Target, the sulfurtransferase TusC from Hahella: MSAKRLLFVFSNSPFGNALGAEGLDAVLAASVFDQDVTLIFQLDGIYQLMKDGDTADIGIKDHRKGFKALEMYGVDTILVDAMDMEARGITESQLAIPAQPVDRTKITETIHQADAIFTF

Starting binder, a 70-residue minibinder: SLVFKMFREMRKIYKENDNPEDILKQFEELFNELEEEAEEEGDPEEIERIRPVYLILLIIFFIVASEKNQ

Computed backbone of the complex, before any changes:
């Protein structure tokens, strides 16, 4: 029995909506079924990975702590669009968890290979 | 949190059972119990927060179960 490749794409800002928290819960849910899980953060979704900054980011604090739980569940394929990071002035050291900056070709290939795609 | 309780219990149900229909029945029973728990604690908004996650879990389970049934 072969595992499905499940892809979770985070594209929306964490401010003003709950999509990031729903996406985190879905990723953790996928570990329930021992499937091949890949995360992509792109566009304003990259802000969901940022370390705790000032106290002004109320909603961001809560689900950023949840992303740290990903290590407990063995999720280790976390990709971030390098061009989107550069455009926003974001460096790897500012991310709350280890994520691999990748180019758009890798993003496209990853999407193409996915068996199911969930967006947030 | 209620969401993490749901994950732990669903993983247990999935791991301990082989029949997809039995698993789905137990998932439904679990979610009903979580709804009752949220109402008893006076936080009905909590169940509305986890409902979309539960639906995503069901979709993922359906994808996975098609492989088990070969």
């Amino acid at each position: 029995m072969s595992a499905k490749r499940l892809l979770f794409v985070f594209s929306n800002s964490p401010f003003g909506n709950a999509l990031g928290a729903e996406g985190l819960d879905a990723v953790l849910a996928a570990s329930v079924f021992d499937q091949d899980v890949t995360l992509i953060f792109q566009l304003d979704g990259i802000y969901q990975l940022m370390k705790d900054g000032d106290t002004a980011d109320i909603g961001i604090k809560d689900h950023r702590k949840g992303f740290k739980a990903l290590e407990m569940y063995g999720v280790d394929t976390i990709l971030v669009d390098a061009m989107d990071m550069e455009a926003r002035g974001i460096t790897e050291s500012q991310l709350a968890i280890p994520a691999q900056p990748v180019d758009r070709t890798k993003i496209t290939e990853t999407i193409h290979q996915a068996d199911a795609i969930f967006t947030f | 949190s209620l969401v993490f309780k749901m994950f732990r219990e669903m993983r247990k149900i999935y791991k301990e059972n082989d029949n997809p229909e039995d698993i789905l029945k137990q998932f439904e029973e679990l979610f009903n119990e979580l709804e009752e728990e949220a109402e008893e604690e006076g936080d009905p908004e909590e169940i509305e927060r986890i409902r979309p996650v539960y639906l995503i879990l069901l979709i993922i389970f359906f994808i996975v179960a098609s492989e088990k049934n070969q």

The target sequence may be one domain of the full protein. The site combines a helical stretch from Ala21 to Val32, nearby Ala69 and Tyr73, strand residues including Leu6, Phe8, Phe118 and Phe120, and a loop from Phe33 to Gln35. Much of it is greasy, but Glu22, Asp25 and Asp34 add negative charge.

Every structure and ranking here is a model's opinion of the interface; nothing was measured in a lab.

The binder starts with helices 1 and 3 against the target. On helix 1, Phe4 and Phe7 meet target helix residues, while Arg11 and Lys15 pair with the target's Asp34. On helix 3, Ile56, Leu57 and Ile60 cover the greasy center. Phe27, on helix 2, touches the target's Phe33.

## Valine 3, phenylalanine 7 and isoleucine 60

The first design combined valine 3 to alanine, phenylalanine 7 to leucine and isoleucine 60 to asparagine. Predicted affinity fell. Val3 and Phe7 had both touched the target's Asp25, and Phe7 also Ala29; Ile60 had sat among Leu6, Ala30, Phe33 and Phe118. The model could no longer place the new side chains reliably. Asparagine's polarity probably suits that greasy pocket poorly, but the swaps were not separated. The start remained the current lead.

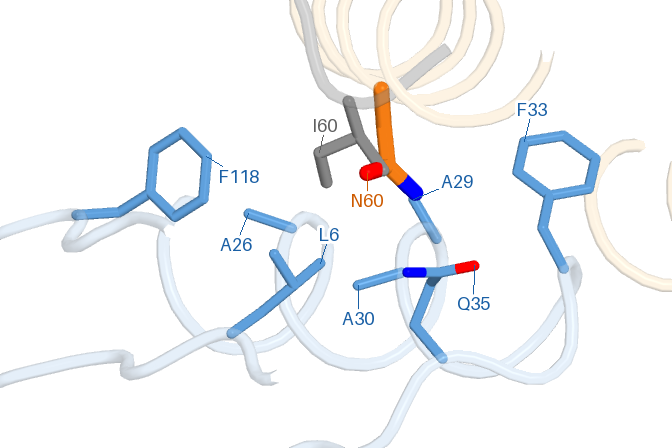
Isoleucine 60 to asparagine, with the old side chain gray, the new one orange and target residues including Leu6, Ala30, Phe33 and Phe118 blue. Throughout, dashed lines are the polar contacts of just the one model drawn; some don't hold up in repeat predictions, and the text doesn't count them.

## Phenylalanine 7 and isoleucine 56

Next came phenylalanine 7 to leucine again, now with isoleucine 56 to phenylalanine. Predicted affinity rose sharply, and both swaps were carried forward. Leu7 exchanged Asp25 and Ala29 for the target's Leu28 and Val32. Phe56 kept Ala26 and Phe120, gave up Phe118, and reached Glu22 and Asp25. A larger aromatic at 56 may fill this surface better, though the pair cannot be split.

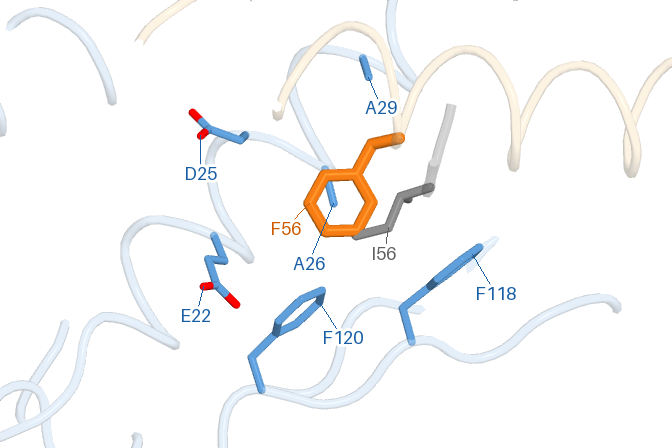
Isoleucine 56 to phenylalanine, near the target's Glu22, Asp25, Ala26 and Phe120.

## Tyrosine 14, leucine 57 and phenylalanine 61

This design made three swaps: tyrosine 14 to tryptophan, leucine 57 to tyrosine and phenylalanine 61 to asparagine. Predicted affinity dropped steeply, so none was kept. Trp14 held on to the target's Phe33 and added a hydrogen bond to its backbone. Tyr57 kept Val32 and Phe33 and gained Ala29, and Asn61 still met Phe33. Those contacts look healthy, so the size of the fall goes largely unexplained; swapping Phe61 for a polar side chain may have contributed.

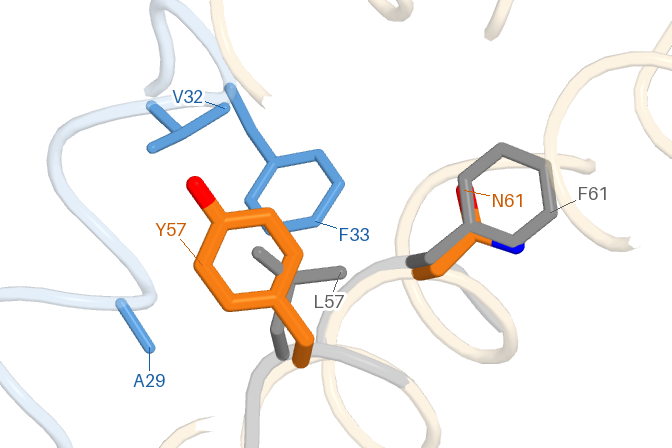
Leucine 57 to tyrosine and phenylalanine 61 to asparagine, near the target's Ala29, Val32 and Phe33.

## Isoleucine 60

Here the only swap was isoleucine 60 to methionine, and predicted affinity fell. Ile60 had rested on the target's Ala29, Ala30 and Phe33. Met60 left Ala29 but reached Phe8, Ala26 and Phe118, while the binder's Ile63 lost Ala116. Wider reach did not help; methionine's floppier chain may be costlier to pin down than isoleucine. Ile60 stayed.

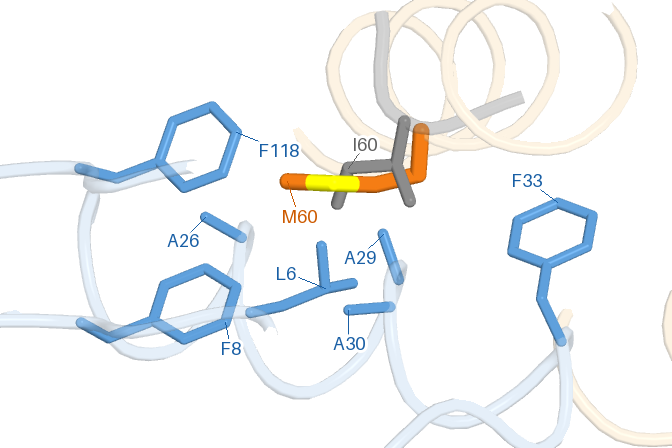
Isoleucine 60 to methionine, among the target's Phe8, Ala26, Ala30, Phe33 and Phe118.

## Methionine 10, phenylalanine 56 and glutamate 67

Three swaps went in together: methionine 10 to threonine, phenylalanine 56 to valine and glutamate 67 to aspartate. Predicted affinity fell, leaving the current lead unchanged. Position 10 made only marginal contact with the target's Val32 either way. Val56 kept Ala26 but lost Glu22, Asp25 and Phe120. Asp67 paired with Lys4, yet lost a hydrogen bond to the backbone of Ser2. The smaller side chain at 56 is a plausible contributor, not a proven one.

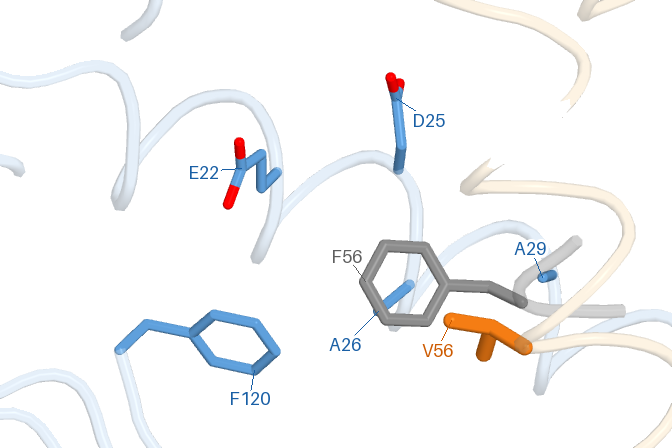
Phenylalanine 56 to valine, beside the target's Glu22, Asp25, Ala26 and Phe120.

## Leucine 7, lysine 15 and phenylalanine 27

This design took leucine 7 back to phenylalanine, alongside lysine 15 to arginine and phenylalanine 27 to histidine. Predicted affinity fell, and the lead kept its residues. Phe7 still touched the target's Leu28 and Val32 and added Ala29 and Tyr73. Arg15 preserved the salt bridge with Asp34, and His27 stayed on Phe33. Elsewhere, the binder's Arg11 lost its links to Ser31 and Asp34. That loss of polar pairing may matter, but no single swap can be blamed.

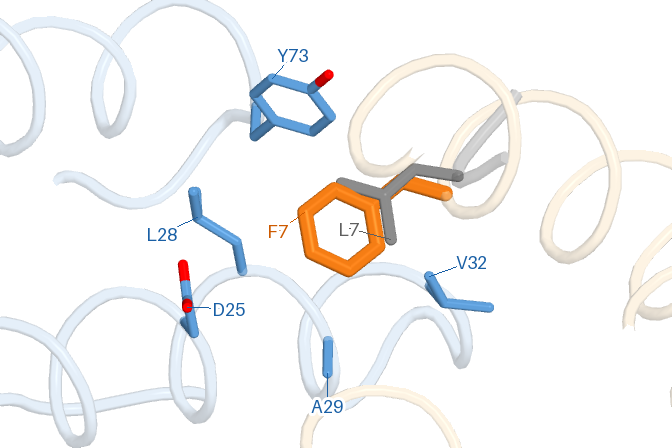
Leucine 7 to phenylalanine, near the target's Leu28, Ala29, Val32 and Tyr73.

## Leucine 57

Leucine 57 to isoleucine was tried alone, and predicted affinity rose. The swap joined the current lead. Ile57 kept the target's Val32 and Phe33 and added Ala29. Around it the picture was mixed: Arg11 gained a hydrogen bond to Ser31 but lost its salt bridge with Asp34, and Leu7 left Val32. The two side chains are equally greasy and similar in size, so the gain probably reflects a better fit of shape.

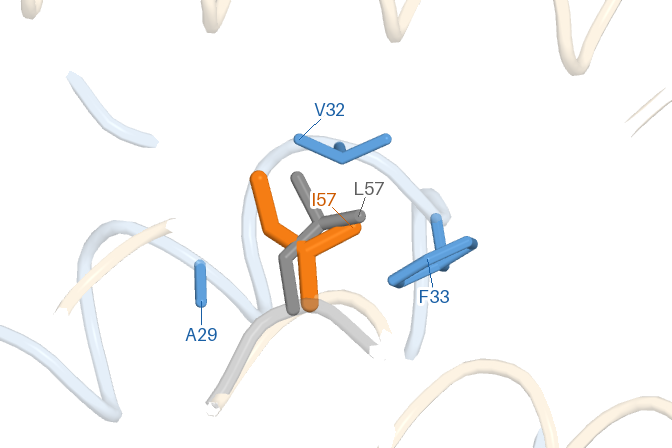
Leucine 57 to isoleucine, against the target's Ala29, Val32 and Phe33.

## Proline 52

Proline 52 to arginine, another lone swap, brought a further rise in predicted affinity and was kept. Pro52 had only grazed the target's Asp25. Arg52 formed a salt bridge with Asp25 and lay against Glu22. Positive charge facing two acids is the likely reason. The binder's Arg49 also came into contact with Asp25.

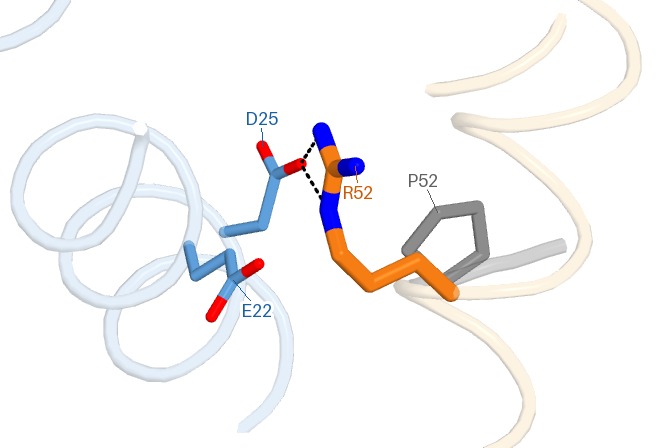
Proline 52 to arginine, facing the target's Glu22 and Asp25.

## Arginine 11

With arginine 11 to lysine, predicted affinity held steady, and arginine stayed in the lead. Arg11 had hydrogen-bonded to Ser31, at both its side chain and backbone. Lys11 gave up those bonds for a salt bridge with the target's Asp34, and both residues rested on Val32. One polar arrangement seems to have offset the other.

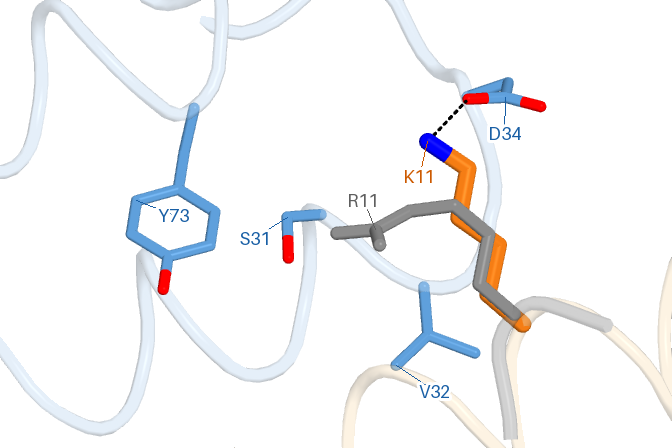
Arginine 11 to lysine, near the target's Ser31, Val32 and Asp34.

## Methionine 10, arginine 49 and phenylalanine 61

This design joined methionine 10 to valine, arginine 49 to isoleucine and phenylalanine 61 to glutamate. Predicted affinity fell steeply, and all three were dropped. Arg49 had held a salt bridge with the target's Asp25; Ile49 had no lasting contact. Val10 loosened its hold on Val32, while Glu61 still touched Phe33. Losing a positive charge opposite an acid is a likely part of the problem, though the swaps at 10 and 61 may share it.

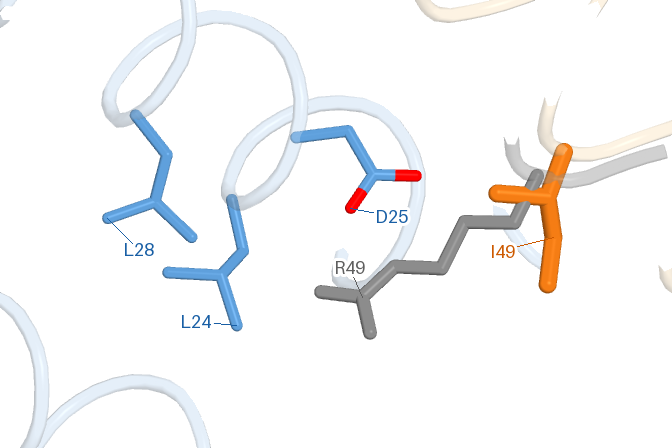
Arginine 49 to isoleucine, near the target's Leu24, Asp25 and Leu28.

## Serine 66

Serine 66 to glycine left predicted affinity essentially unchanged, and serine was retained. Neither residue made a stable contact with the target, which fits the flat result.

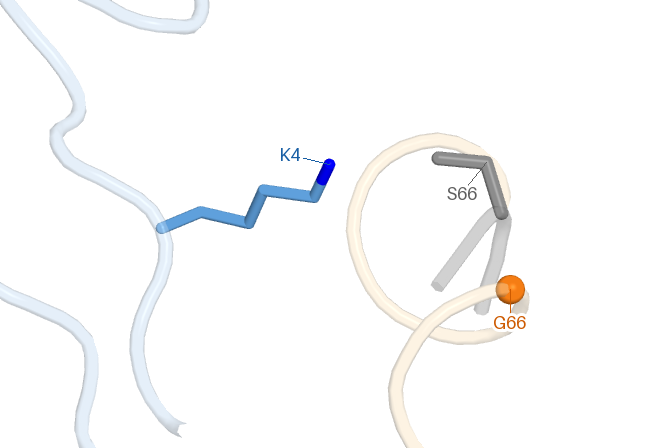
Serine 66 to glycine, with the target's Lys4 nearby.

## Arginine 11 and valine 53

Arginine 11 to lysine returned, this time with valine 53 to isoleucine. Predicted affinity barely moved, so neither swap was adopted. Lys11 again traded its Ser31 hydrogen bonds for a salt bridge with the target's Asp34. Ile53 kept Asp25 and added Ala29, while the binder's Phe4 lost Leu28. These small exchanges appear to balance.

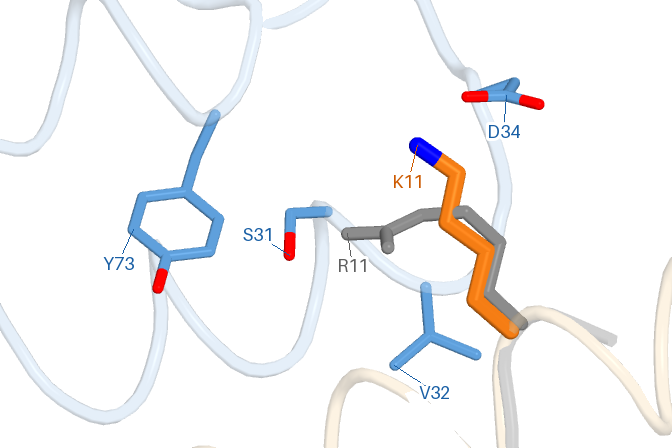
Arginine 11 to lysine, near the target's Ser31, Val32 and Asp34.

## Tyrosine 14

Tyrosine 14 to valine, made alone, also left predicted affinity about level, and tyrosine stayed. Both side chains touched the target's Phe33. Arg11 gave up its bond to the backbone of Ser31 but met Tyr73. Greasy contact with Phe33 may be enough here, even without a ring.

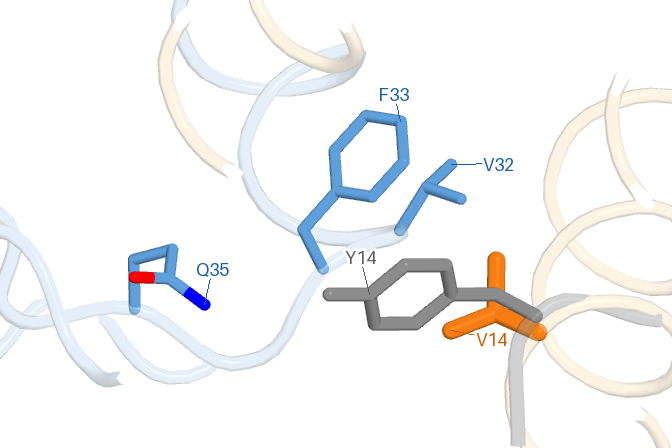
Tyrosine 14 to valine, beside the target's Phe33.

## Methionine 10, tyrosine 14 and lysine 25

This design combined methionine 10 to isoleucine, tyrosine 14 to tryptophan and lysine 25 to arginine. Predicted affinity rose, and all three entered the current lead. Ile10 stayed on the target's Val32. Trp14 kept Phe33 and added a hydrogen bond to its backbone, while position 25 made no steady contact before or after. Tryptophan's large ring and added bond offer a reasonable explanation, but the swaps were never separated.

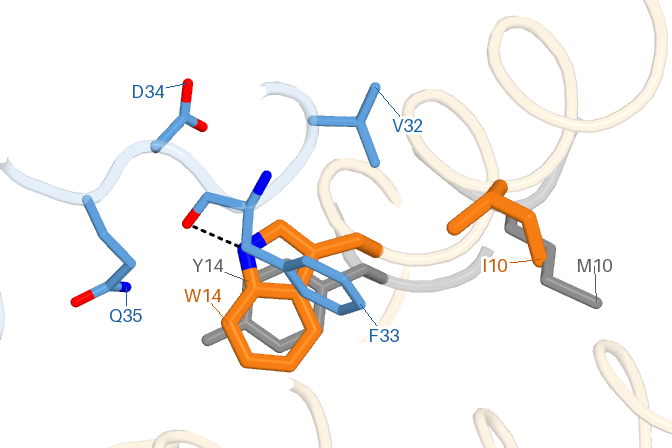
Tyrosine 14 to tryptophan and methionine 10 to isoleucine, near the target's Val32 and Phe33.

## Phenylalanine 4, tryptophan 14 and arginine 49

Next were phenylalanine 4 to glycine, tryptophan 14 to valine and arginine 49 to glutamine. Predicted affinity fell, and the lead stood. Phe4 had covered the target's Leu28, Ala69 and Tyr73; Gly4 only brushed Tyr73. Val14 kept Phe33 but lost the backbone hydrogen bond. Gln49 replaced a salt bridge to Asp25 with a hydrogen bond. Lost greasy surface and lost charge could both contribute.

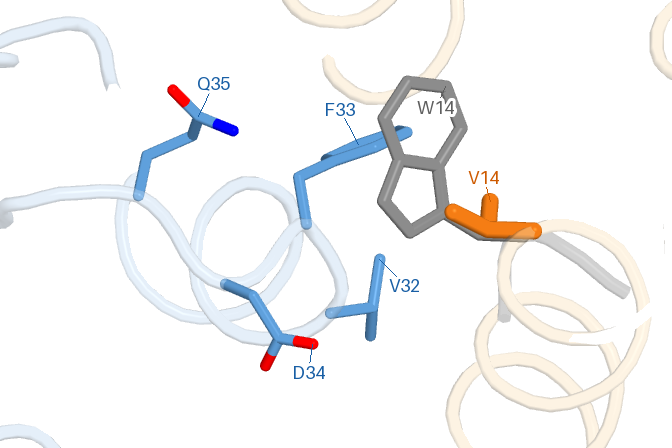
Tryptophan 14 to valine, beside the target's Phe33.

## Valine 53

Valine 53 to alanine was a single swap, and predicted affinity fell. Val53 had rested on the target's Asp25; Ala53 had just a faint touch on Ala29, and the binder's Phe56 lost Asp25 as well. The smaller side chain probably leaves this patch less well covered. Valine stayed.

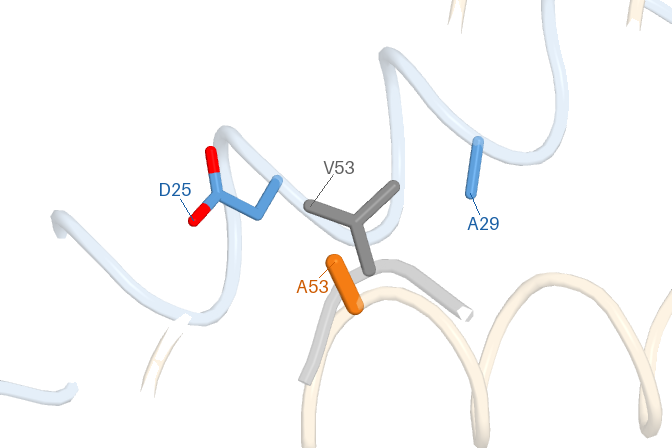
Valine 53 to alanine, near the target's Asp25 and Ala29.

## Arginine 49, arginine 52 and lysine 68

Here arginine 49 became valine, arginine 52 became lysine, and lysine 68 became leucine. Predicted affinity fell steeply, and no swap survived. Val49 lost the salt bridge with the target's Asp25. Lys52 moved its own from Asp25 to Glu22, and position 68 had no stable contact in either form. Asp25 was left without a charged partner, a probable cause, though the changes came together.

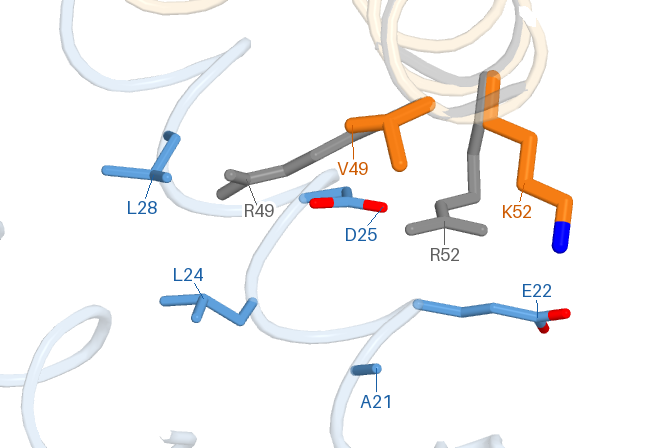
Arginine 52 to lysine and arginine 49 to valine, near the target's Glu22 and Asp25.

## Isoleucine 59

Isoleucine 59 to arginine lowered predicted affinity, so isoleucine was retained. Both side chains touched the target's Phe118, and the contacts alone do not show the loss. Placing a charge where a greasy side chain had been is the likeliest cost.

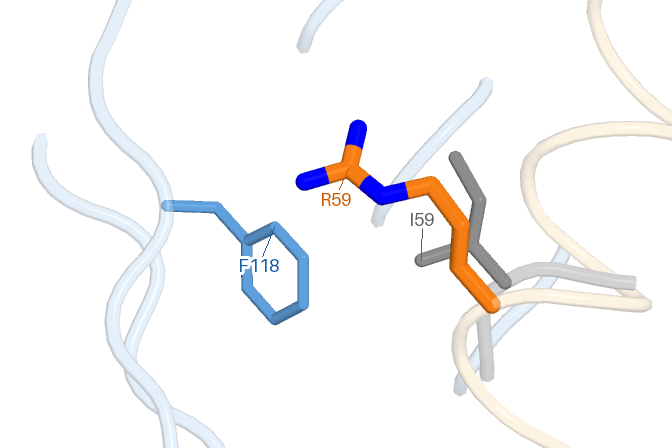
Isoleucine 59 to arginine, against the target's Phe118.

## Valine 53 again

Valine 53 to serine left predicted affinity about where it was, and valine was kept. Ser53 had only light contact with the target's Asp25 and Ala29, while the binder's Ile10 gained Phe33. Serine is small like alanine, yet alanine did worse, so size alone cannot explain this position.

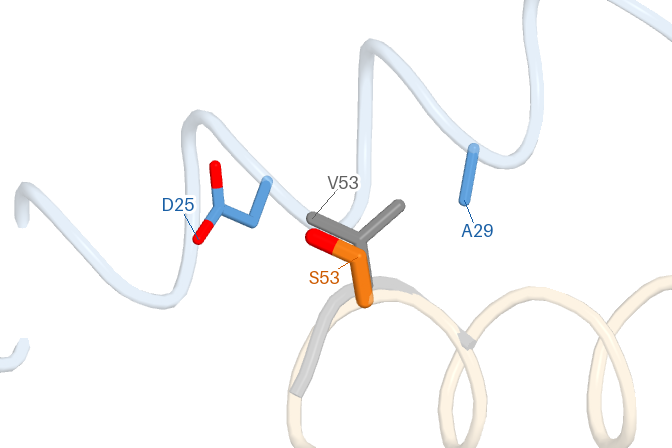
Valine 53 to serine, near the target's Asp25 and Ala29.

## The final design

The best design is the lead set at the methionine 10, tyrosine 14 and lysine 25 step. It carries Leu7, Ile10, Trp14, Arg25, Arg52, Phe56 and Ile57, and its predicted affinity is far above the start's.

Final binder: SLVFKMLREIRKIWKENDNPEDILRQFEELFNELEEEAEEEGDPEEIERIRRVYLFILIIFFIVASEKNQ

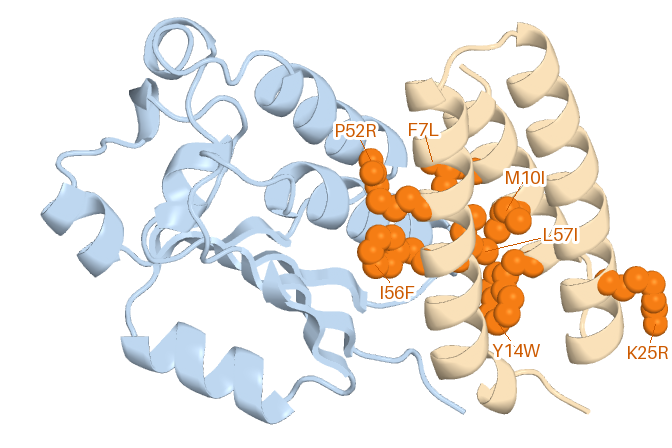
The whole final complex, with the target pale blue, the binder pale orange and the side chains that differ from the start shown as orange spheres.

## What this target wants from a binder

The predictions favor a greasy core on helix 3. Isoleucine at 57 beat leucine, and isoleucine at 60 beat methionine, while asparagine at 60 appeared only in a losing combination. Position 59 should stay greasy, since arginine there cost predicted affinity. Phenylalanine at 56 has good but indirect support: it arrived in a winning pair, and valine there was part of a losing set.

Beside that core, the target's acids call for positive charge. Arginine at 52 has the clearest case, having improved on proline by itself. Arginine at 49 also looks valuable, as every design that removed it lost ground, always alongside other swaps. At 11, lysine and arginine were interchangeable.

On helix 1, the target's Phe33 favors a greasy partner at 14. Tryptophan belonged to both a winning and a losing combination, and valine matched tyrosine, so its advantage is tentative. Leucine at 7 looks suitable, again without isolated proof. Position 53 tolerates valine, isoleucine or serine, but alanine did worse.

What to avoid, on these predictions, is charge at 59, loss of the arginines facing Asp25, and probably polar swaps in the greasy center. Contacts alone are an incomplete guide: several designs kept or gained them and still ranked lower.